Student: The target is a DUF1499 domain-containing protein from Fusobacteriia, with this sequence: MKYILILSLLLLVGCTPATKKETGIIQGKFYPCPTSPNCVSSMVIEKNSHYIKPIVYNNITRNLAKEKIIVILEKSKNTTIIEYNDEYIHAEVRSAFFKFIDDIEFYFPKDKNIIHVRSLARTGYSDFGVNRKRMEKIRVKFYE

The starting design is a nanobody: EVQLVESGGGLVQAGGSLRLSCVASGITVSDNPLAWYRQPPGNERDWVATILIKTTFYADSVKGRFTVSRDNAKNTLYLQMNSLEPEDTATYYCWDLSRQIWGQGTLVTVSS

Modelled complex:
């Protein structure tokens, strides 16, 4: 009972438009997806409904893989890269008429030829698969 | 054909400043994501900074000391390096992200 009331108060505060959710890399991991279906992550087990496969690359360097992602994001509508460093890229996708923001994150471990991905909506419950579809479109462009 | 030609390297004392230039041909610097990398002696190339169409990002080791800018009239990318340290000694390279083209590099040596 107390946890439901506390959670409801936190959810009400977190339901304001443009409220920032946790993003970033902590000890090589994304923050967990919330329970709502509007988040996908490559860092959960495959049977989890939030799962999306990472982007695998071969025959290019880790740095080149990062730069391919940057070029794809720069060409994407309503997308702004807000953080870019050695192992991590964070971008926001903004609606023109709504204050909805999706976060897109990429992590580039030094010891594997994979790109871990996470994509989530900051507000709402369902995104009708938009975050998954967006990430799959990025995967297609990465291999072009 | 696309070419990137760096210049402005040299010897400078610690605490000093240098400005590097990267003159582009075959592309327009205002329309293309570009980057600066550096290769310290005996080491691999390290990322320094990336300039996108609207935003610039820097490696933590150079934030606050280095600034990237464009001069569209001269089709040139600049790297302004201030408060130089001996650890900044490296060959500095300009890089076209989209076409994967390097310049020839310019050597910067920072003496103690």
């Amino acid at each position: 009972m107390k946890y439901i009331l506390i959670l409801s108060l936190l959810l009400l505060v977190g339901c304001t438009p443009a409220t920032k959710k946790e993003t970033g890399i902590i000890q090589g991991k994304f923050y967990p997806c919330p329970t709502s279906p509007n988040c996908v992550s490559s860092m959960v087990i495959e049977k989890n409904s939030h799962y999306i496969k990472p982007i695998v690359y071969n025959n290019i360097t880790r740095n080149l893989a990062k730069e391919k992602i940057i070029v794809i994001l720069e060409k994407s509508k309503n997308t702004t890269i807000i953080e870019y460093n050695d192992e991590y890229i964070h971008a926001e996708v903004r609606s023109a008429f709504f204050k909805f923001i999706d976060d897109i994150e990429f992590y580039f471990p030094k010891d594997k030829n994979i790109i871990h991905v996470r994509s989530l909506a900051r507000t709402g419950y369902s995104d009708f698969g938009v975050n998954r579809k967006r990430m799959e479109k990025i995967r297609v462009k990465f291999y072009e | 054909e696309v070419q990137l030609v760096e210049s402005g390297g040299g010897l400078v004392q610690a605490g000093g400043s240098l400005r590097l230039s990267c003159v582009a041909s075959g592309i327009t610097v205002s329309d293309n994501p570009l980057a600066w990398y550096r290769q310290p002696p005996g080491n691999e190339r390290d990322w320094v900074a990336t300039i996108l169409i609207k935003t610039t990002f820097y490696a933590d080791s150079v934030k606050g000391r280095f600034t990237v800018s464009r001069d569209n009239a001269k089709n040139t990318l600049y790297l302004q390096m201030n408060s130089l340290e001996p650890e900044d000694t490296a060959t500095y390279y300009c890089w076209d992200l989209s076409r994967q083209i390097w310049g020839q590099g310019t050597l910067v040596t920072v003496s103690s």

How does it sit on the target?

Tutor: Every structure and outcome here is a computed prediction, untested by experiment. Numbering is sequential along each chain, not by an antibody scheme.

The nanobody covers a helix and a neighboring strand. On the helix, target E67 takes hydrogen bonds from framework Y37 and CDR3 W95, with binder L97 packed against it. On the strand, CDR2 F57 lies along target I81 to Y84, and binder W47 and T50 also meet Y84. Binder L52 spans helix and strand.

Student: What happens with I53V and F57L in CDR2? I53 has a backbone hydrogen bond to target E74, and F57 covers the strand.

Tutor: The calculation disfavors this design relative to the start and finds no reliable placement for it. Leucine may cover the strand less well than a flat ring, but either change could be responsible.

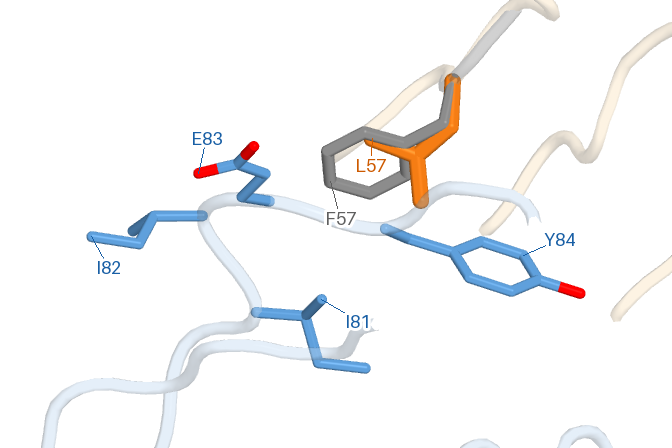
F57L is overlaid on the earlier pose beside target I81 to Y84, with the old side chain gray, the new one orange and target residues blue. These views use one predicted model apiece and draw its polar contacts as dashes; only those that persist from model to model count as bonds in the text.

Student: And L52Y with L97S? L52 touches target I70, E74 and I81, while L97 rests on target E67.

Tutor: This is also inferior to the start by the score, and its position is uncertain. Tyrosine might crowd the space between helix and strand, or serine might offer too little packing surface.

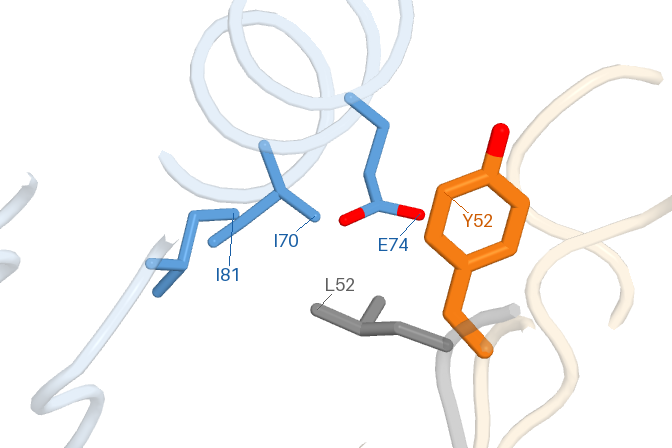
L52Y is superimposed on the earlier pose near target I70, E74 and I81.

Student: What about P33L and T55N? P33 in CDR1 has no consistent contact, and T55 in CDR2 just grazes target I81.

Tutor: The calculation strongly favors the pair, making this the best design so far. L33 packs against target V71 and E74, and N55 hydrogen bonds to the backbone of target I81. Binder Y37 gains packing on target E67, while binder I53 loses its backbone bond. Leucine plausibly covers a nonpolar patch on the helix while asparagine's amide satisfies the strand backbone, though their contributions cannot be separated. Both carry forward.

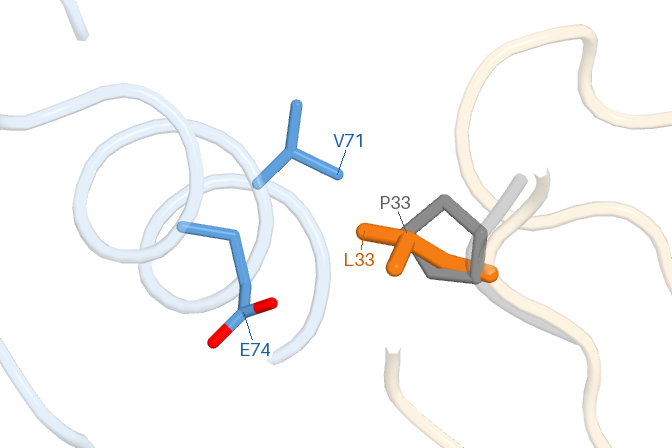
P33L is shown with target V71 and E74.

Student: Suppose that design takes F57W on the strand and W95N, replacing the ring that bonds to and packs against target E67?

Tutor: That is predicted to be very damaging. W57 keeps only target I81 and Y84, and N95 hardly reaches E67. Binder L52 loses packing and N55 loses its bond. Framework R45 and D60 gain backbone bonds to target N63 and D86, respectively, but D60 then sits near a like charge. The interface seems to shift as a whole.

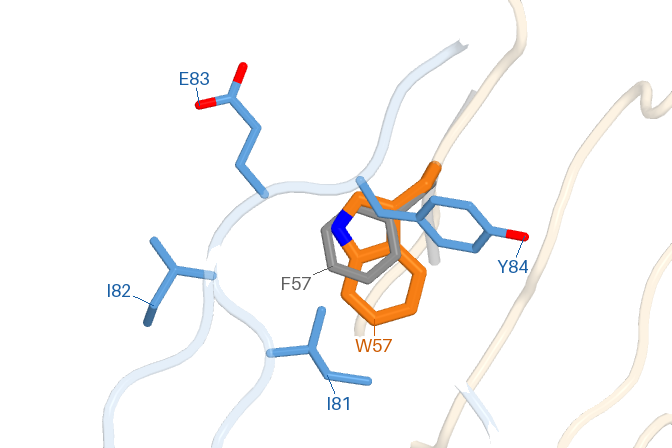
F57W appears beside target I81, I82, E83 and Y84.

Student: How does I53M fare alone? In the best design so far, I53 only brushes target E74.

Tutor: It is far inferior by the score, with no dependable pose. So faint an original contact does not explain the loss.

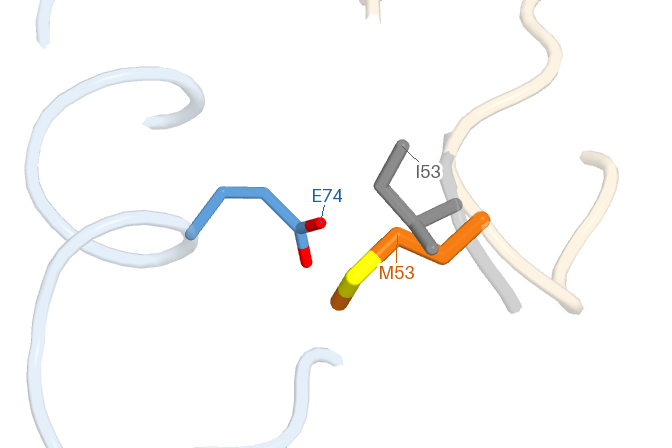
I53M is placed on the earlier pose next to target E74.

Student: What of N55Y with S98T? N55 bonds to the backbone of target I81, and S98 in CDR3 skims target V71.

Tutor: The calculation strongly disfavors them. Y55 keeps the bond and adds packing on I81, while T98 has no lasting contact. Binder I53 regains its backbone bond, but binder T50, L52 and F57 each lose a strand contact. Perhaps the bulky tyrosine fits at its neighbors' expense.

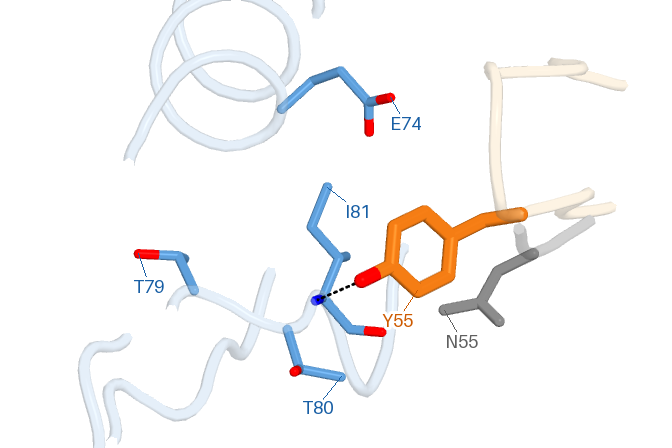
N55Y is drawn with target E74, T79, T80 and I81.

Student: L52I changes the residue touching target I70, E74 and I81. What follows?

Tutor: It is predicted to be highly damaging, and no clear docking emerges. Isoleucine matches leucine in size but branches closer to the backbone, so shape probably matters here as well as hydrophobicity.

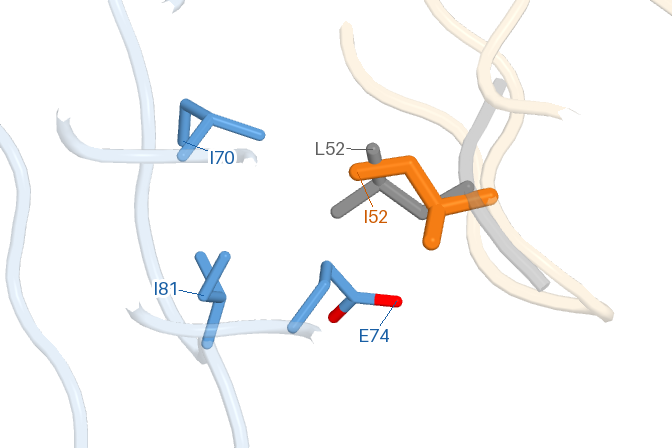
L52I is overlaid on the earlier pose among target I70, E74 and I81.

Student: And L97Q? That CDR3 leucine now packs against target E67 and I70.

Tutor: By the score it is far inferior to the best design so far, and it cannot be placed with confidence. A polar amide is likely a poor substitute against I70 and the carbon stretch of E67.

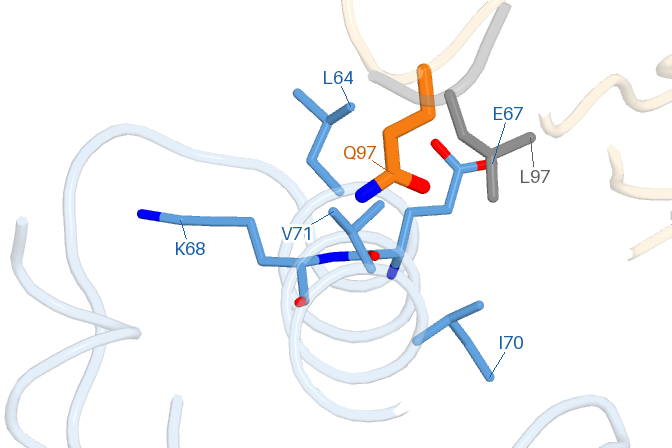
L97Q is set on the earlier pose near target L64, E67, K68, I70 and V71.

Student: What do L33A and Q100E do? L33 covers target V71 and E74, and Q100 in CDR3 lightly touches target L64.

Tutor: Together they are heavily disfavored by the calculation, leaving the pose unresolved. Alanine probably gives up leucine's reach to the helix, although the added negative charge may also contribute.

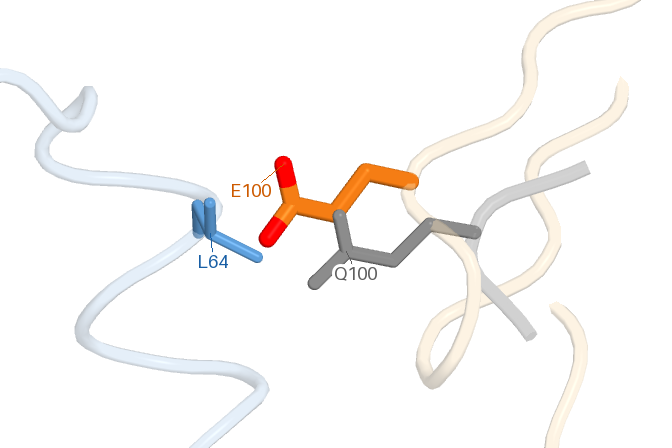
Q100E is shown with target L64.

Student: How about I53A with N55T, replacing the residues that graze target E74 and bond to target I81?

Tutor: The design is inferior by the score. A53 still grazes E74, but T55 makes no stable contact, and binder L52 loses target I70. This fits the idea that threonine is too short to make asparagine's backbone bond, without excluding an effect from alanine.

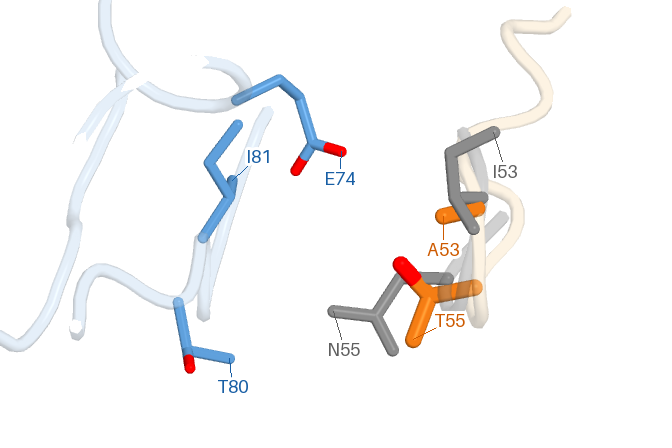
N55T and I53A appear with target E74, T80 and I81.

Student: What if F57W comes alone, at the position covering target I81 to Y84?

Tutor: It is predicted to be severely damaging even with binder W95 intact, and no trustworthy pose results. The larger ring may not fit where phenylalanine lies.

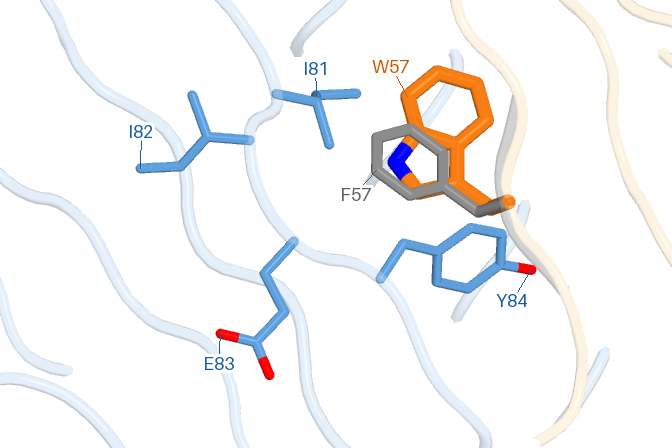
F57W is superimposed on the earlier pose along target I81 to Y84.

Student: And N32S with I53P? N32 in CDR1 has no regular partner, and I53 has its faint contact with target E74.

Tutor: The calculation favors this design, so both changes join L33 and N55 in the best design so far. S32 still has no regular partner and P53 only brushes E74, so the contacts offer no explanation. Proline might steady the CDR2 loop, but the gain could also come from serine.

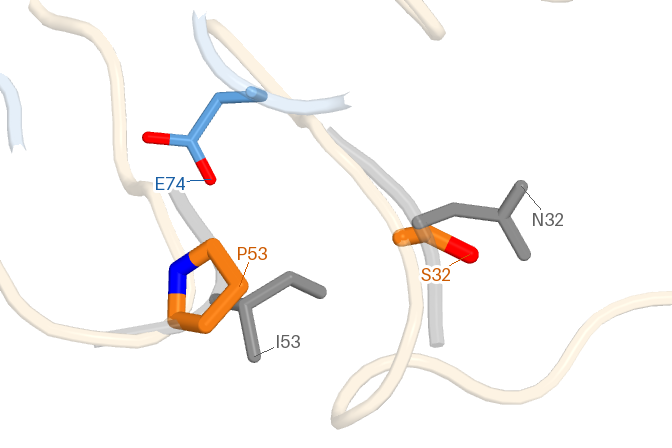
I53P and N32S are drawn with target E74.

Student: What does S32Q do at that same noncontacting CDR1 position?

Tutor: It is inferior by the score, so serine stays. Q32 makes no consistent contact either, suggesting an indirect effect, perhaps on loop shape.

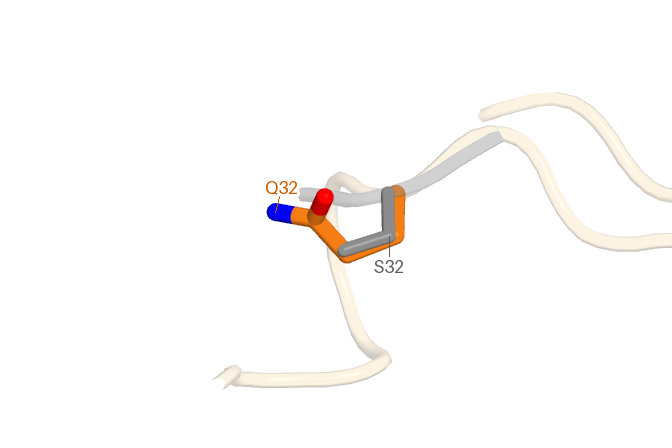
S32Q is shown with no target residue near enough to draw.

Student: What about P53Y, at the edge of target E74, together with F57L on the strand?

Tutor: That combination is strongly disfavored by the calculation, and its placement is doubtful. Losing proline's constraint, phenylalanine's flat surface or both could account for it.

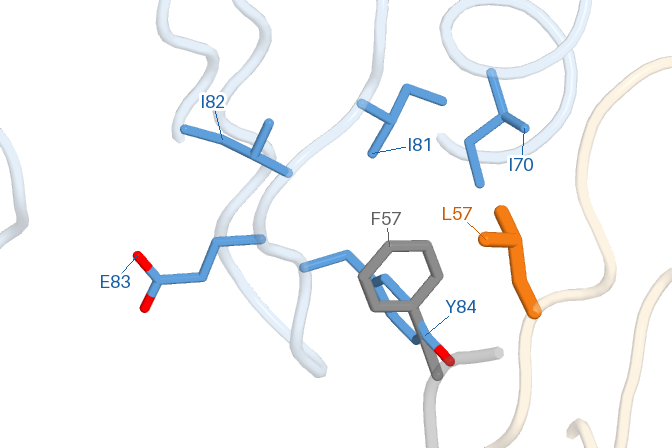
F57L appears with target I70 and I81 to Y84.

Student: And P53G with F57I, at those same contacts?

Tutor: This is far inferior by the score, again without a settled pose. Glycine may loosen the loop, and branched isoleucine may lie poorly along the strand.

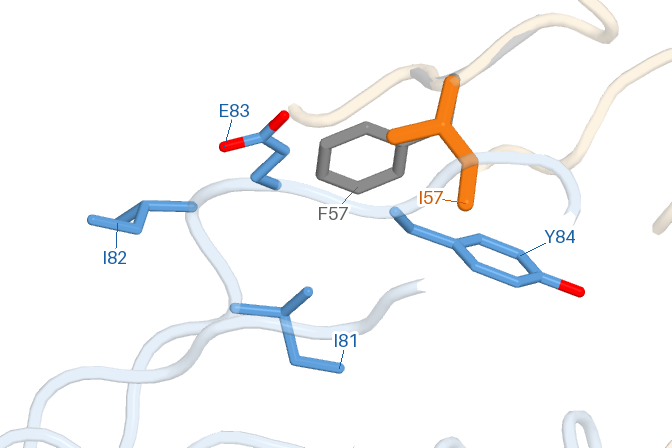
F57I is overlaid on the earlier pose beside target I81 to Y84.

Student: How does S98E fare, where the CDR3 serine just reaches target V71?

Tutor: It is predicted to be advantageous and is kept. E98 packs against V71 and forms a salt bridge with target K75, while binder L97 trades target I70 for V71. Glutamate seems to suit this spot because its carbon chain can rest on valine while its charged tip meets lysine.

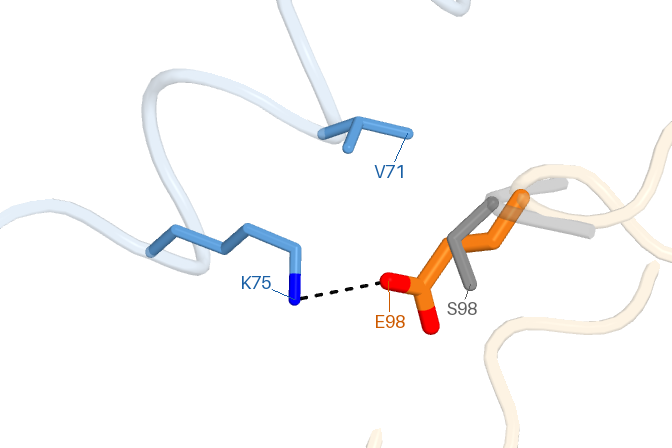
S98E is shown with target V71 and K75.

Student: Where does that leave the design?

Tutor: The overall best carries N32S, P33L, I53P, T55N and S98E. It is far superior to the start by the score, and its interface is confidently predicted. Its sequence is: EVQLVESGGGLVQAGGSLRLSCVASGITVSDSLLAWYRQPPGNERDWVATILPKNTFYADSVKGRFTVSRDNAKNTLYLQMNSLEPEDTATYYCWDLERQIWGQGTLVTVSS

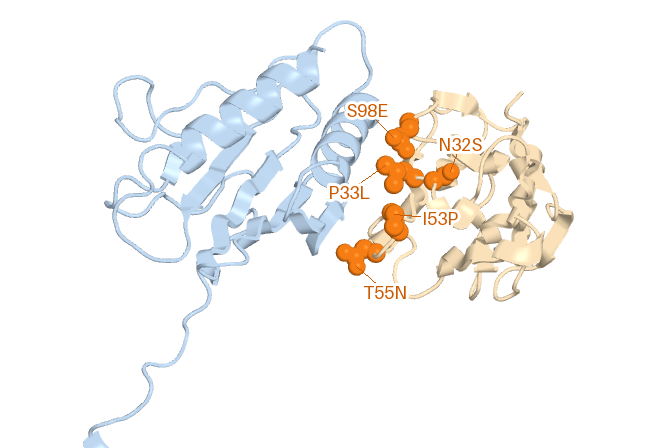
The whole complex shows the target in pale blue and the binder in pale orange, with side chains that differ from the start as orange spheres.

Student: What does this target want from a binder?

Tutor: Along the helix, the predictions favor leucines at binder positions 33, 52 and 97, covering target E67, I70, V71 and E74. Binder Y37 and W95 supply hydrogen bonds to target E67, and a glutamate at binder 98 pairs with target K75.

Along the strand, they favor phenylalanine at binder 57 and asparagine at 55 for the backbone bond to target I81. Binder W47 and T50 pack against target Y84, though neither is varied. Serine at binder 32 and proline at 53 are favored as a pair despite little contact.

The single changes to avoid in the binder are isoleucine at 52, methionine at 53, tryptophan at 57 and glutamine at 32 or 97. Designs that shrink 33 or 95, replace N55 or make 57 aliphatic are also disfavored, though always alongside another change. Overall, the predictions favor closely fitted nonpolar side chains, bordered by polar groups that reach a specific partner.